The target is the tetracyclin repressor-like C-terminal domain-containing protein from a Caldilineae bacterium.

Target sequence: MNFEAAVRYTGDVTADLLRIVERYLMLMRAHGEFMAVLIPEMHRHPELRDAMARPLRVMQAIAELLARYQQKGVLRQEHPLHSAAALLGPLVYFAMARGTTFEAQIPPMKPETHVRHFLEGRRGRGPLKHFEK

Starting minibinder sequence: MTKAERLERARRLLRELREAQNELYRLERGGGTEEEKAAVLERIKERIIELFDAIQERADPEEIEQFAQLVREFRQ

Predicted structure:
């Protein structure tokens, strides 16, 4: 199953995002190594940047899932790519730090904690409060 | 396709990528035509795309780690 198939809307935002974060962390182990191969080549030959459409498609799929939750009021309104950057950016940072002396100073990121903090900062206002409080 | 077959395919793609990179380098130093260089560059792009697809297809953490290790070996 490719990563795009793992970006599945189920209606359970916590479960969906946890699956995405866990899978994306695994993917970044291989992507990070491969990007180190490609960056010098893309500087010499900008035409190769078209190949980045593959990893960019992954980010776009995640943004589309986030947009669906925003449309339903589960997540607050913002640009879906900003939401995707907030979800994925720390994961990319830790992937880039691997293999540097900096890695030894950073505790492992916990996917469950990351998703919880992401959601706490981005919960929609929810259904109208006239039902509850 | 088995895990061993996927890893072998990835190894082949990386080898072909290096061969194409080496060919492009020779054409640039040896006065290759613009058509020759463009053709090799397209081949490099195709291998990069295929490698991204191979990395993104994977089912489990062990296989992803094996792909990452293979890429580290390639970088050496």
């Amino acid at each position: 199953m490719n990563f795009e198939a793992a970006v599945r809307y189920t209606g359970d935002v916590t479960a969906d995002l946890l699956r995405i974060v866990e899978r994306y962390l695994m993917l970044m182990r291989a992507h990070g190594e491969f990007m180190a191969v490609l960056i010098p080549e893309m500087h010499r030959h900008p035409e190769l940047r078209d190949a980045m459409a593959r990893p960019l498609r992954v980010m776009q799929a995640i943004a589309e899932l986030l947009a669906r939750y925003q449309q339903k009021g589960v997540l607050r309104q913002e640009h879906p790519l900003h939401s995707a950057a907030a979800l994925l950016g720390p994961l990319v940072y830790f992937a880039m730090a691997r293999g540097t002396t900096f890695e030894a100073q950073i505790p492992p990121m916990k996917p469950e904690t990351h998703v919880r903090h992401f959601l706490e900062g981005r919960r929609g206002r929810g259904p109208l409060k006239h039902f509850e409080k | 396709m088995t895990k061993a077959e996927r890893l072998e395919r990835a190894r082949r793609l990386l080898r072909e990528l290096r061969e194409a990179q080496n060919e492009l380098y020779r054409l640039e130093r040896g006065g290759g035509t613009e058509e020759e260089k463009a053709a090799v560059l397209e081949r490099i792009k195709e291998r990069i795309i295929e490698l991204f697809d191979a990395i993104q297809e994977r089912a489990d953490p062990e296989e992803i780690e094996q792909f990452a290790q293979l890429v580290r070996e390639f970088r050496q």

Every structure and binding effect described here is inferred by computation, and none has been measured.

## Position 56

The binder's Gln56, on helix 2, rests against target Leu27 and makes a backbone hydrogen bond with Phe3. Is tyrosine in place of Gln56 predicted to improve on the starting design?

Yes, by a large margin. Tyrosine keeps those contacts, packs against target Phe3, His31, Arg54, Pro55 and Val58, and hydrogen-bonds to His31. Its ring probably fills a largely nonpolar pocket that glutamine left underused. This variant becomes the parent sequence.

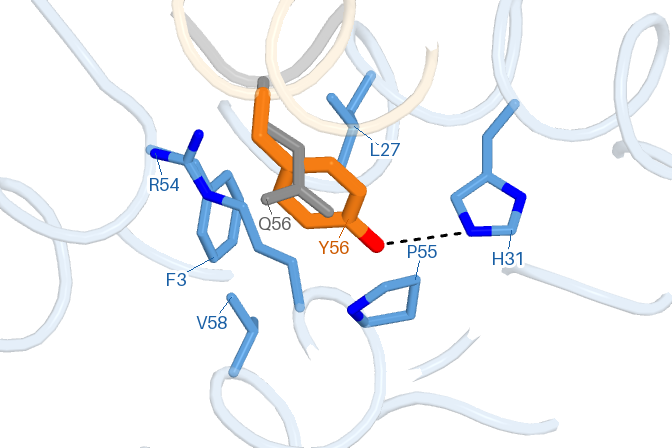
Tyrosine (orange) in place of Gln56 (gray), with target Phe3, Leu27, His31, Arg54, Pro55 and Val58 in blue. Each close-up shows one of several predicted models, with close polar atoms joined by dashes; the description keeps to bonds found in a majority of the models.

## Positions 21 and 64

The binder's Gln21, on helix 1, hydrogen-bonds to target Glu41, and its Ile64, on helix 3, touches target Met26. If only better predicted binders are worth keeping, does arginine in place of Gln21 with valine in place of Ile64 qualify?

It doesn't; predicted binding is flat, and the parent stays. Arginine trades the hydrogen bond for a salt bridge, perhaps an even exchange, and valine still reaches Met26.

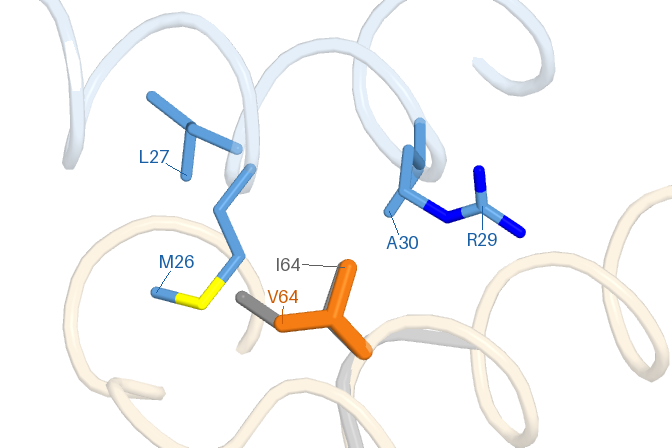
Valine in place of Ile64, near target Met26, Leu27, Arg29 and Ala30.

## Positions 49 and 57

On binder helix 2, Ile49 touches target Ala51, and Glu57 packs and forms a salt bridge with target Arg54. Does predicted binding rise with glutamate in place of Ile49 and aspartate in place of Glu57?

No, it stays level. Glu49 still touches Ala51 and Asp57 keeps the salt bridge, which may be enough, although binder Lys45 loses its own bridge to target Asp50. Neither mutation is kept.

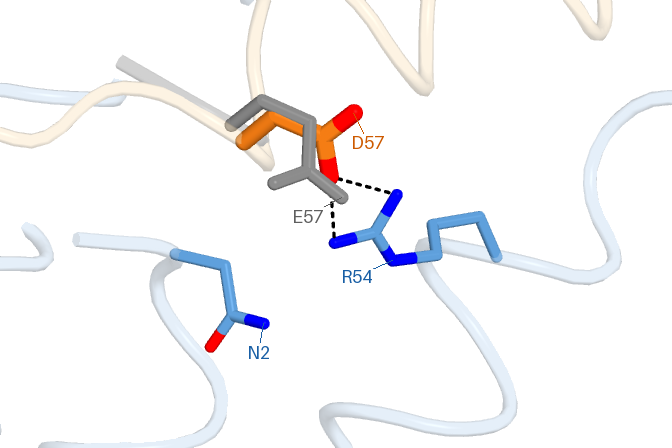
Aspartate in place of Glu57, with target Asn2 and Arg54.

## Positions 57 and 59

The binder's Ala59, in the loop after helix 2, touches target Met1. What should we expect from aspartate in place of both Ala59 and Glu57, the partner of target Arg54?

Probably unchanged binding, so the parent stands. Asp57 holds the salt bridge, and Asp59 adds a hydrogen bond to the Met1 backbone. A bond to a chain end, which is often mobile, may be worth little.

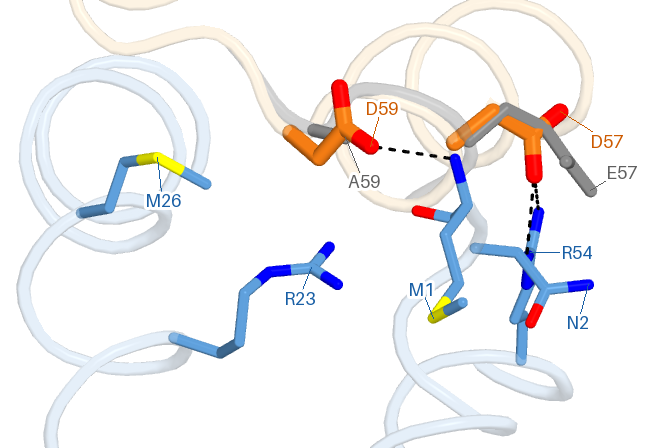
Aspartates in place of Glu57 and Ala59, near target Met1, Asn2, Arg23, Met26 and Arg54.

## Positions 44 and 48

On binder helix 2, Ile44 touches target Leu48, while Ile48 lies against target Phe34, Leu38 and Ala51. Is valine in place of Ile44 with lysine in place of Ile48 a predicted improvement?

No, it is a large step backward and is dropped. Val44 still touches Leu48. Lys48 gains a salt bridge to target Glu41 and a hydrogen bond to the Leu38 backbone, but loses Phe34 and Ala51. Putting a charge into this hydrophobic patch is the likely cost, though neither mutation is tested alone.

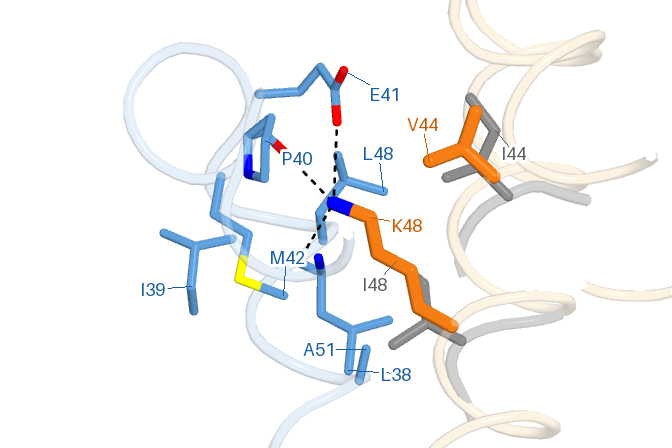
Lysine in place of Ile48 and valine in place of Ile44, near target Leu38, Glu41, Leu48 and Ala51.

## Position 59

In the binder's loop, Ala59 touches only target Met1. Does aspartate in place of Ala59, on its own, earn a place by raising predicted binding?

It doesn't; the prediction is flat. The hydrogen bond to the Met1 backbone returns, but may only repay the cost of pulling water off the carboxylate.

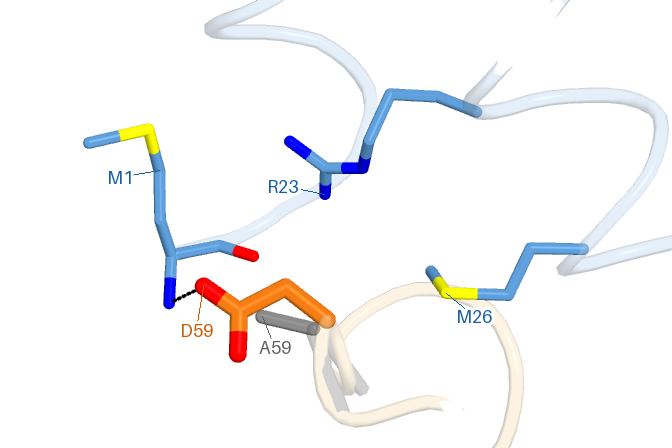
Aspartate in place of Ala59, with target Met1, Arg23 and Met26.

## Position 57

The binder's Glu57 both packs and pairs with target Arg54. Does computed binding rise with just aspartate in place of Glu57?

No, it holds steady, and the parent is unchanged. The shorter side chain gives up the packing but keeps the salt bridge, suggesting that either acid has enough reach.

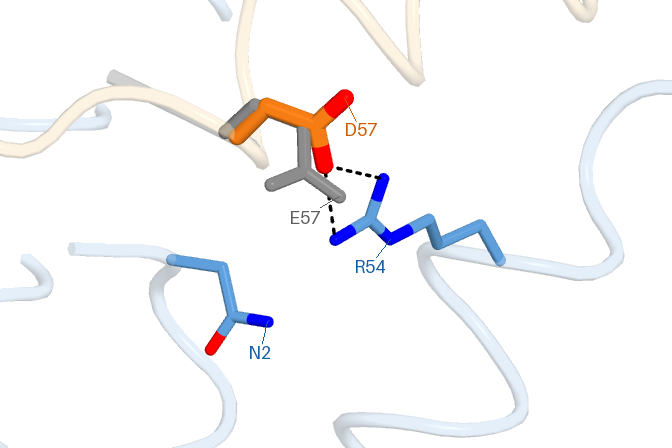
Aspartate in place of Glu57, beside target Asn2 and Arg54.

## Position 41

Leu41, on binder helix 2, sits against target His45, Glu47 and Leu48. What is the expected effect of isoleucine in place of Leu41?

Probably none to speak of, so the parent keeps leucine. Isoleucine meets the same residues, and this spot seems indifferent to where the side chain branches.

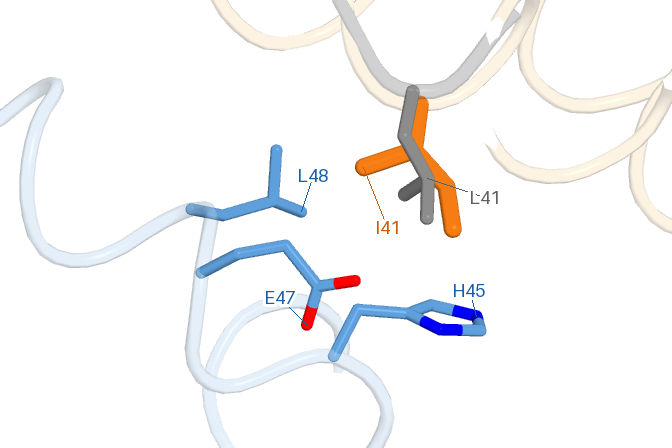
Isoleucine in place of Leu41, with target His45, Glu47 and Leu48.

## Helix 2 and the loop

The binder's Glu57 pairs with target Arg54, and its Ala59 touches target Met1. Is aspartate in place of Glu57 with proline in place of Ala59 predicted to beat the parent?

No, they are roughly equal, and the variant is set aside. Asp57 keeps the bridge and adds a backbone hydrogen bond with target Asn2, while proline leaves Met1 for Asn2, Phe3 and Met26. These extra contacts bring no evident gain.

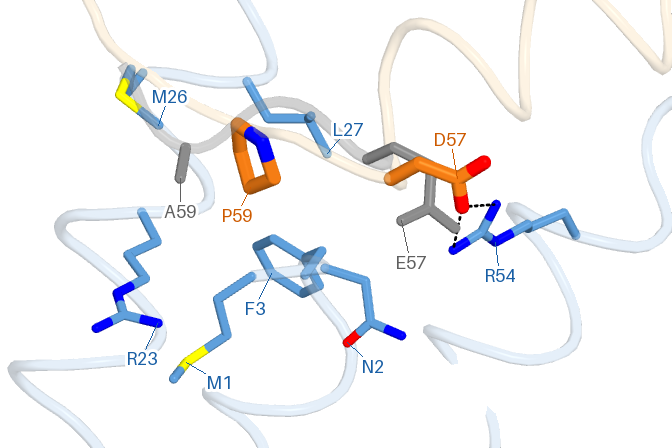
Proline in place of Ala59 and aspartate in place of Glu57, near target Met1, Asn2, Phe3, Met26 and Arg54.

## Positions 53 and 59

Asp53, on binder helix 2, also forms a salt bridge with target Arg54, while the loop's Ala59 touches target Met1. Does serine in place of Asp53 with valine in place of Ala59 make the cut?

It doesn't; modelled binding is flat. Serine only grazes Arg54. Valine makes a backbone hydrogen bond with Met1 and packs against target Phe3 and Arg23. A loss and a gain may cancel, or both may be small.

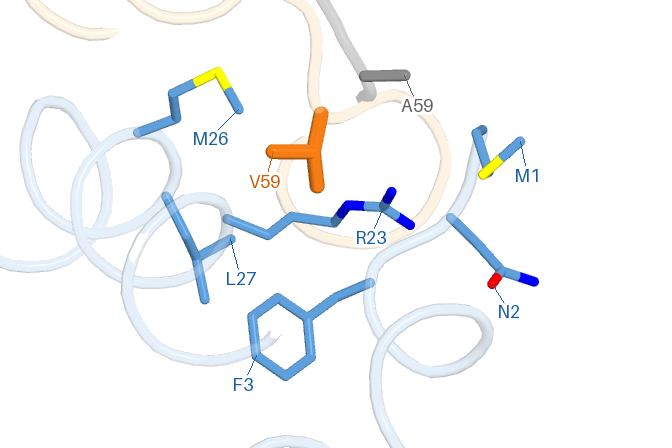
Valine in place of Ala59, near target Met1, Phe3, Arg23, Met26 and Leu27.

## Positions 41 and 59

The binder's Leu41 touches target His45, Glu47 and Leu48, and its Ala59 touches target Met1. Does predicted binding rise with isoleucine in place of Leu41 and valine in place of Ala59?

Yes, it rises, and this becomes the parent sequence. Ile41 keeps the same neighbors. Val59 makes the backbone bond with Met1 and nestles against target Phe3, Arg23, Met26 and Leu27. That packing is a plausible cause, since Ile41 alone was neutral, but valine is never tested by itself and the gain belongs to the pair.

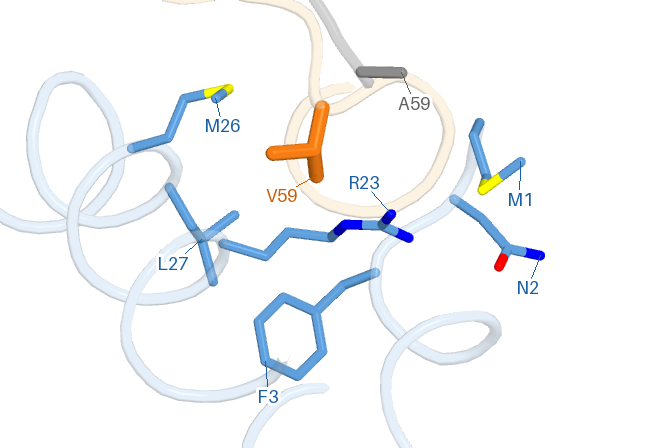
Valine in place of Ala59, with target Met1, Phe3, Arg23, Met26 and Leu27.

## Position 57 in the new parent

The binder's Glu57 now has a backbone hydrogen bond with target Asn2 as well as its bridge to Arg54. What should aspartate in place of Glu57 do here?

It probably leaves binding unchanged, and is not adopted. Both interactions survive, so side-chain length again seems unimportant.

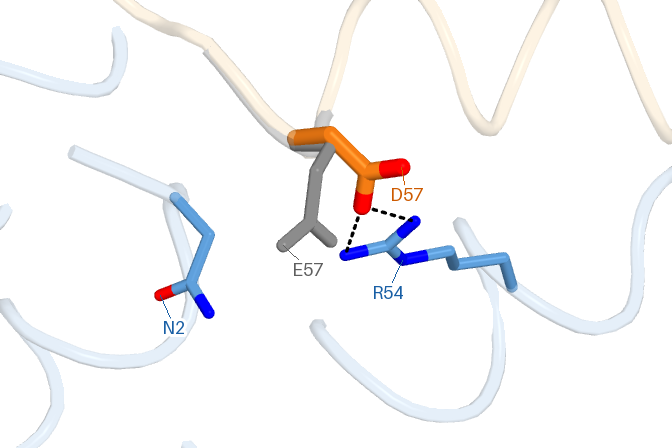
Aspartate in place of Glu57, next to target Asn2 and Arg54.

## Position 14

Leu14, on binder helix 1, only brushes target Phe34. Is phenylalanine in place of Leu14 a predicted improvement?

No, it is roughly equal, so leucine stays. The ring packs against Phe34, as does binder Val71, but binder Gln21 loses its packing with target Glu41, and binder Arg75 with target Ala36. The added bulk may simply redistribute contact.

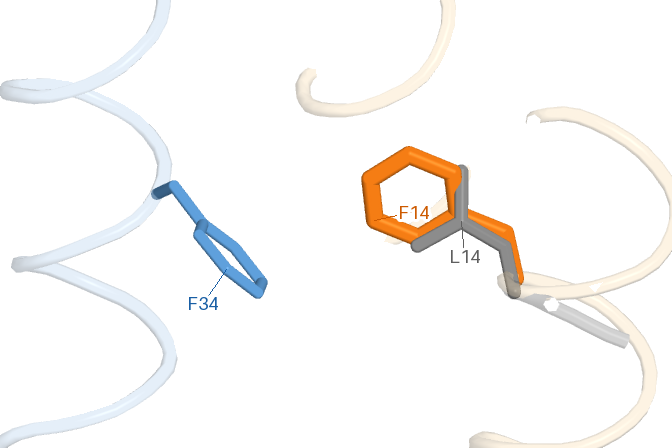
Phenylalanine in place of Leu14, with target Phe34.

## Positions 57 and 64

The binder's Ile64 now lies against target Met26, Arg29 and Ala30, and its Glu57 engages target Asn2 and Arg54. Is aspartate in place of Glu57 with valine in place of Ile64 worth keeping?

No; predicted binding is flat. Each shorter side chain keeps its partners, which probably explains the tolerance.

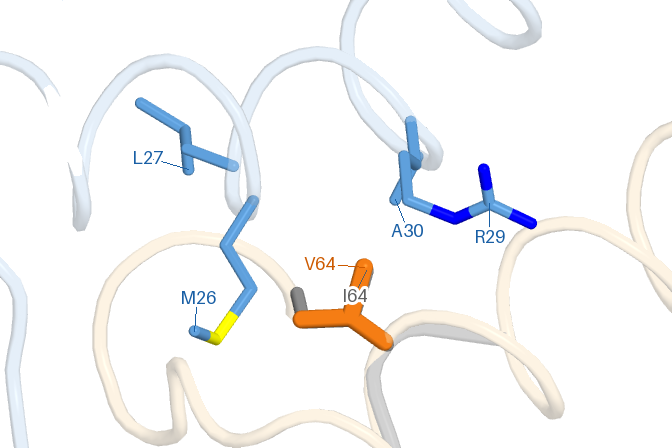
Valine in place of Ile64, beside target Met26, Leu27, Arg29 and Ala30.

## Positions 37 and 57

Lys37, on binder helix 2, has no lasting contact with the target, unlike Glu57 with its links to target Asn2 and Arg54. Does computed binding rise with isoleucine in place of Lys37 and aspartate in place of Glu57?

No, it stays flat, and the parent holds. Asp57 preserves both links, and Ile37 finds no steady partner, so its hydrophobic surface presumably goes unused.

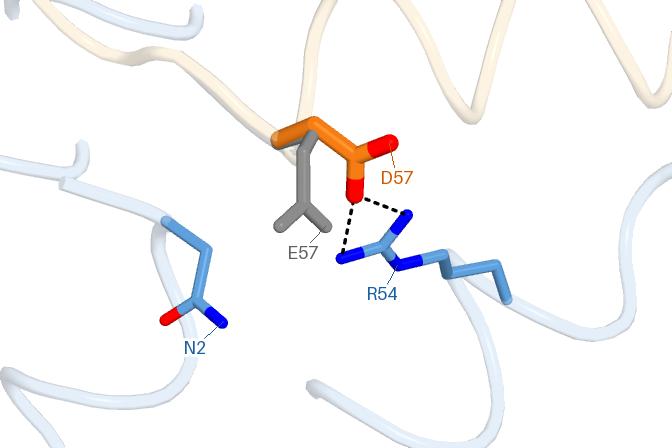
Aspartate in place of Glu57, shown with target Asn2 and Arg54.

## Positions 17 and 59

Leu17, on binder helix 1, skims target Phe34 and Val37, while the binder's Val59 contacts target Met1, Phe3, Arg23, Met26 and Leu27. What is expected from phenylalanine in place of Leu17 with aspartate in place of Val59?

Probably unchanged binding, and neither is carried forward. Phe17 packs against target Val37 and Leu38, while Asp59 retains only Met1. The ring may offset the loop's losses, or valine may matter less than its contacts suggest.

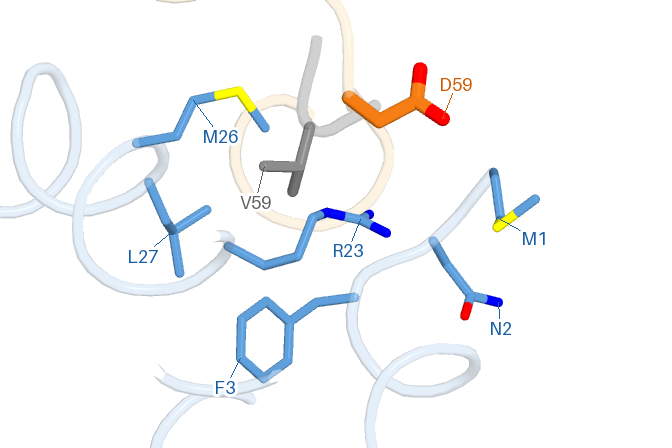
Aspartate in place of Val59, near target Met1, Phe3, Arg23, Met26 and Leu27.

## Position 72

Arg72, on binder helix 3, packs and forms a salt bridge with target Glu33, but also sits near the positive charge of target Arg29. Is glutamate in place of Arg72 predicted to improve on the parent?

No, it is a step backward, so arginine stays. Glutamate loses the bridge, forms none with Arg29, and puts a negative charge beside Glu33. Turning that attraction into repulsion is the likely cause.

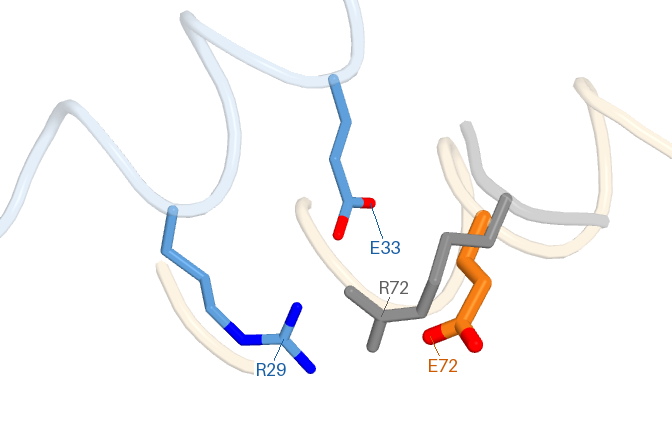
Glutamate in place of Arg72, with target Arg29 and Glu33.

## Position 21

The binder's Gln21 packs against target Glu41 and hydrogen-bonds to it. Does arginine in place of Gln21, alone, qualify as an upgrade?

It doesn't; predicted binding is flat, and the parent remains. A salt bridge again replaces the hydrogen bond, and Glu41 seems equally content with either partner.

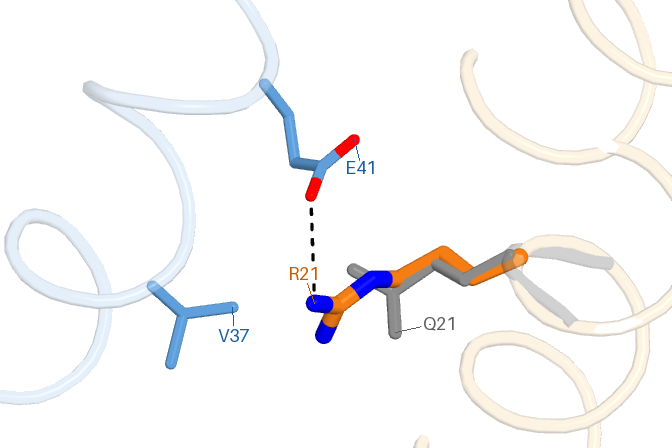
Arginine in place of Gln21, with target Val37 and Glu41.

## Positions 55 and 56

On binder helix 2, Ile55 touches target Leu27, Ala30 and Phe34, and Tyr56 occupies its pocket, hydrogen-bonded to target His31. Does predicted binding rise with valine in place of Ile55 and leucine in place of Tyr56?

No, it falls sharply, and the variant is discarded. Val55 trades Phe34 for His31. Leu56 keeps the backbone bond and touches Leu27, His31 and Val58, but loses the His31 hydrogen bond and the packing with Phe3, Arg54 and Pro55. Given tyrosine's earlier effect, its removal is the likely main cause, though valine may contribute.

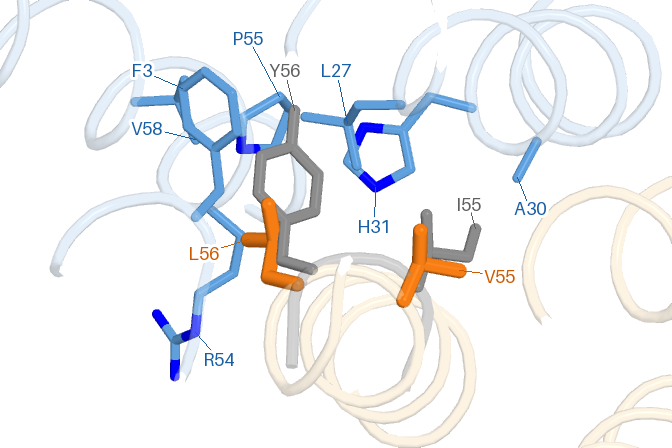
Leucine in place of Tyr56 and valine in place of Ile55, near target Phe3, Leu27, Ala30, His31, Arg54, Pro55 and Val58.

## What this target wants

The best design has isoleucine in place of Leu41, tyrosine in place of Gln56 and valine in place of Ala59. It is predicted to bind far better than the start, with a confidently modelled interface.

Final sequence: MTKAERLERARRLLRELREAQNELYRLERGGGTEEEKAAVIERIKERIIELFDAIYERVDPEEIEQFAQLVREFRQ

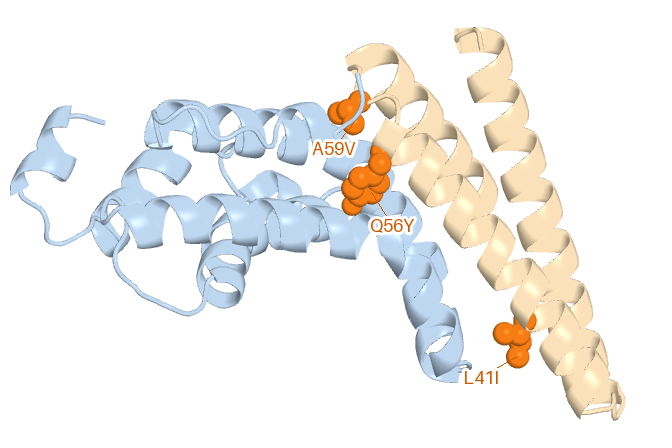
The final complex, with the target in pale blue, the binder in pale orange and the changed side chains as orange spheres.

Above all, the predictions favor tyrosine at binder position 56, with a ring to pack among target Phe3, Leu27, Arg54, Pro55 and Val58, and a hydrogen bond to His31. They also favor a hydrophobic face on helix 2, where binder Ile48, Phe52 and Ile55 cover the patch around target Phe34 and Leu38, although Phe52 is never varied. Binder Ile41 and Val59 are predicted to help as a pair.

Around that core, the predictions favor a positive side chain at binder position 72, facing target Glu33. They are relaxed about glutamate or aspartate at 57, glutamine or arginine at 21, and isoleucine or valine at 64.

The changes to avoid are a negative charge at binder position 72 and, judging from paired mutations, a charge at 48 or smaller side chains at 55 and 56. New polar bonds at the edges and extra bulk on helix 1 bring no predicted gain in these variants.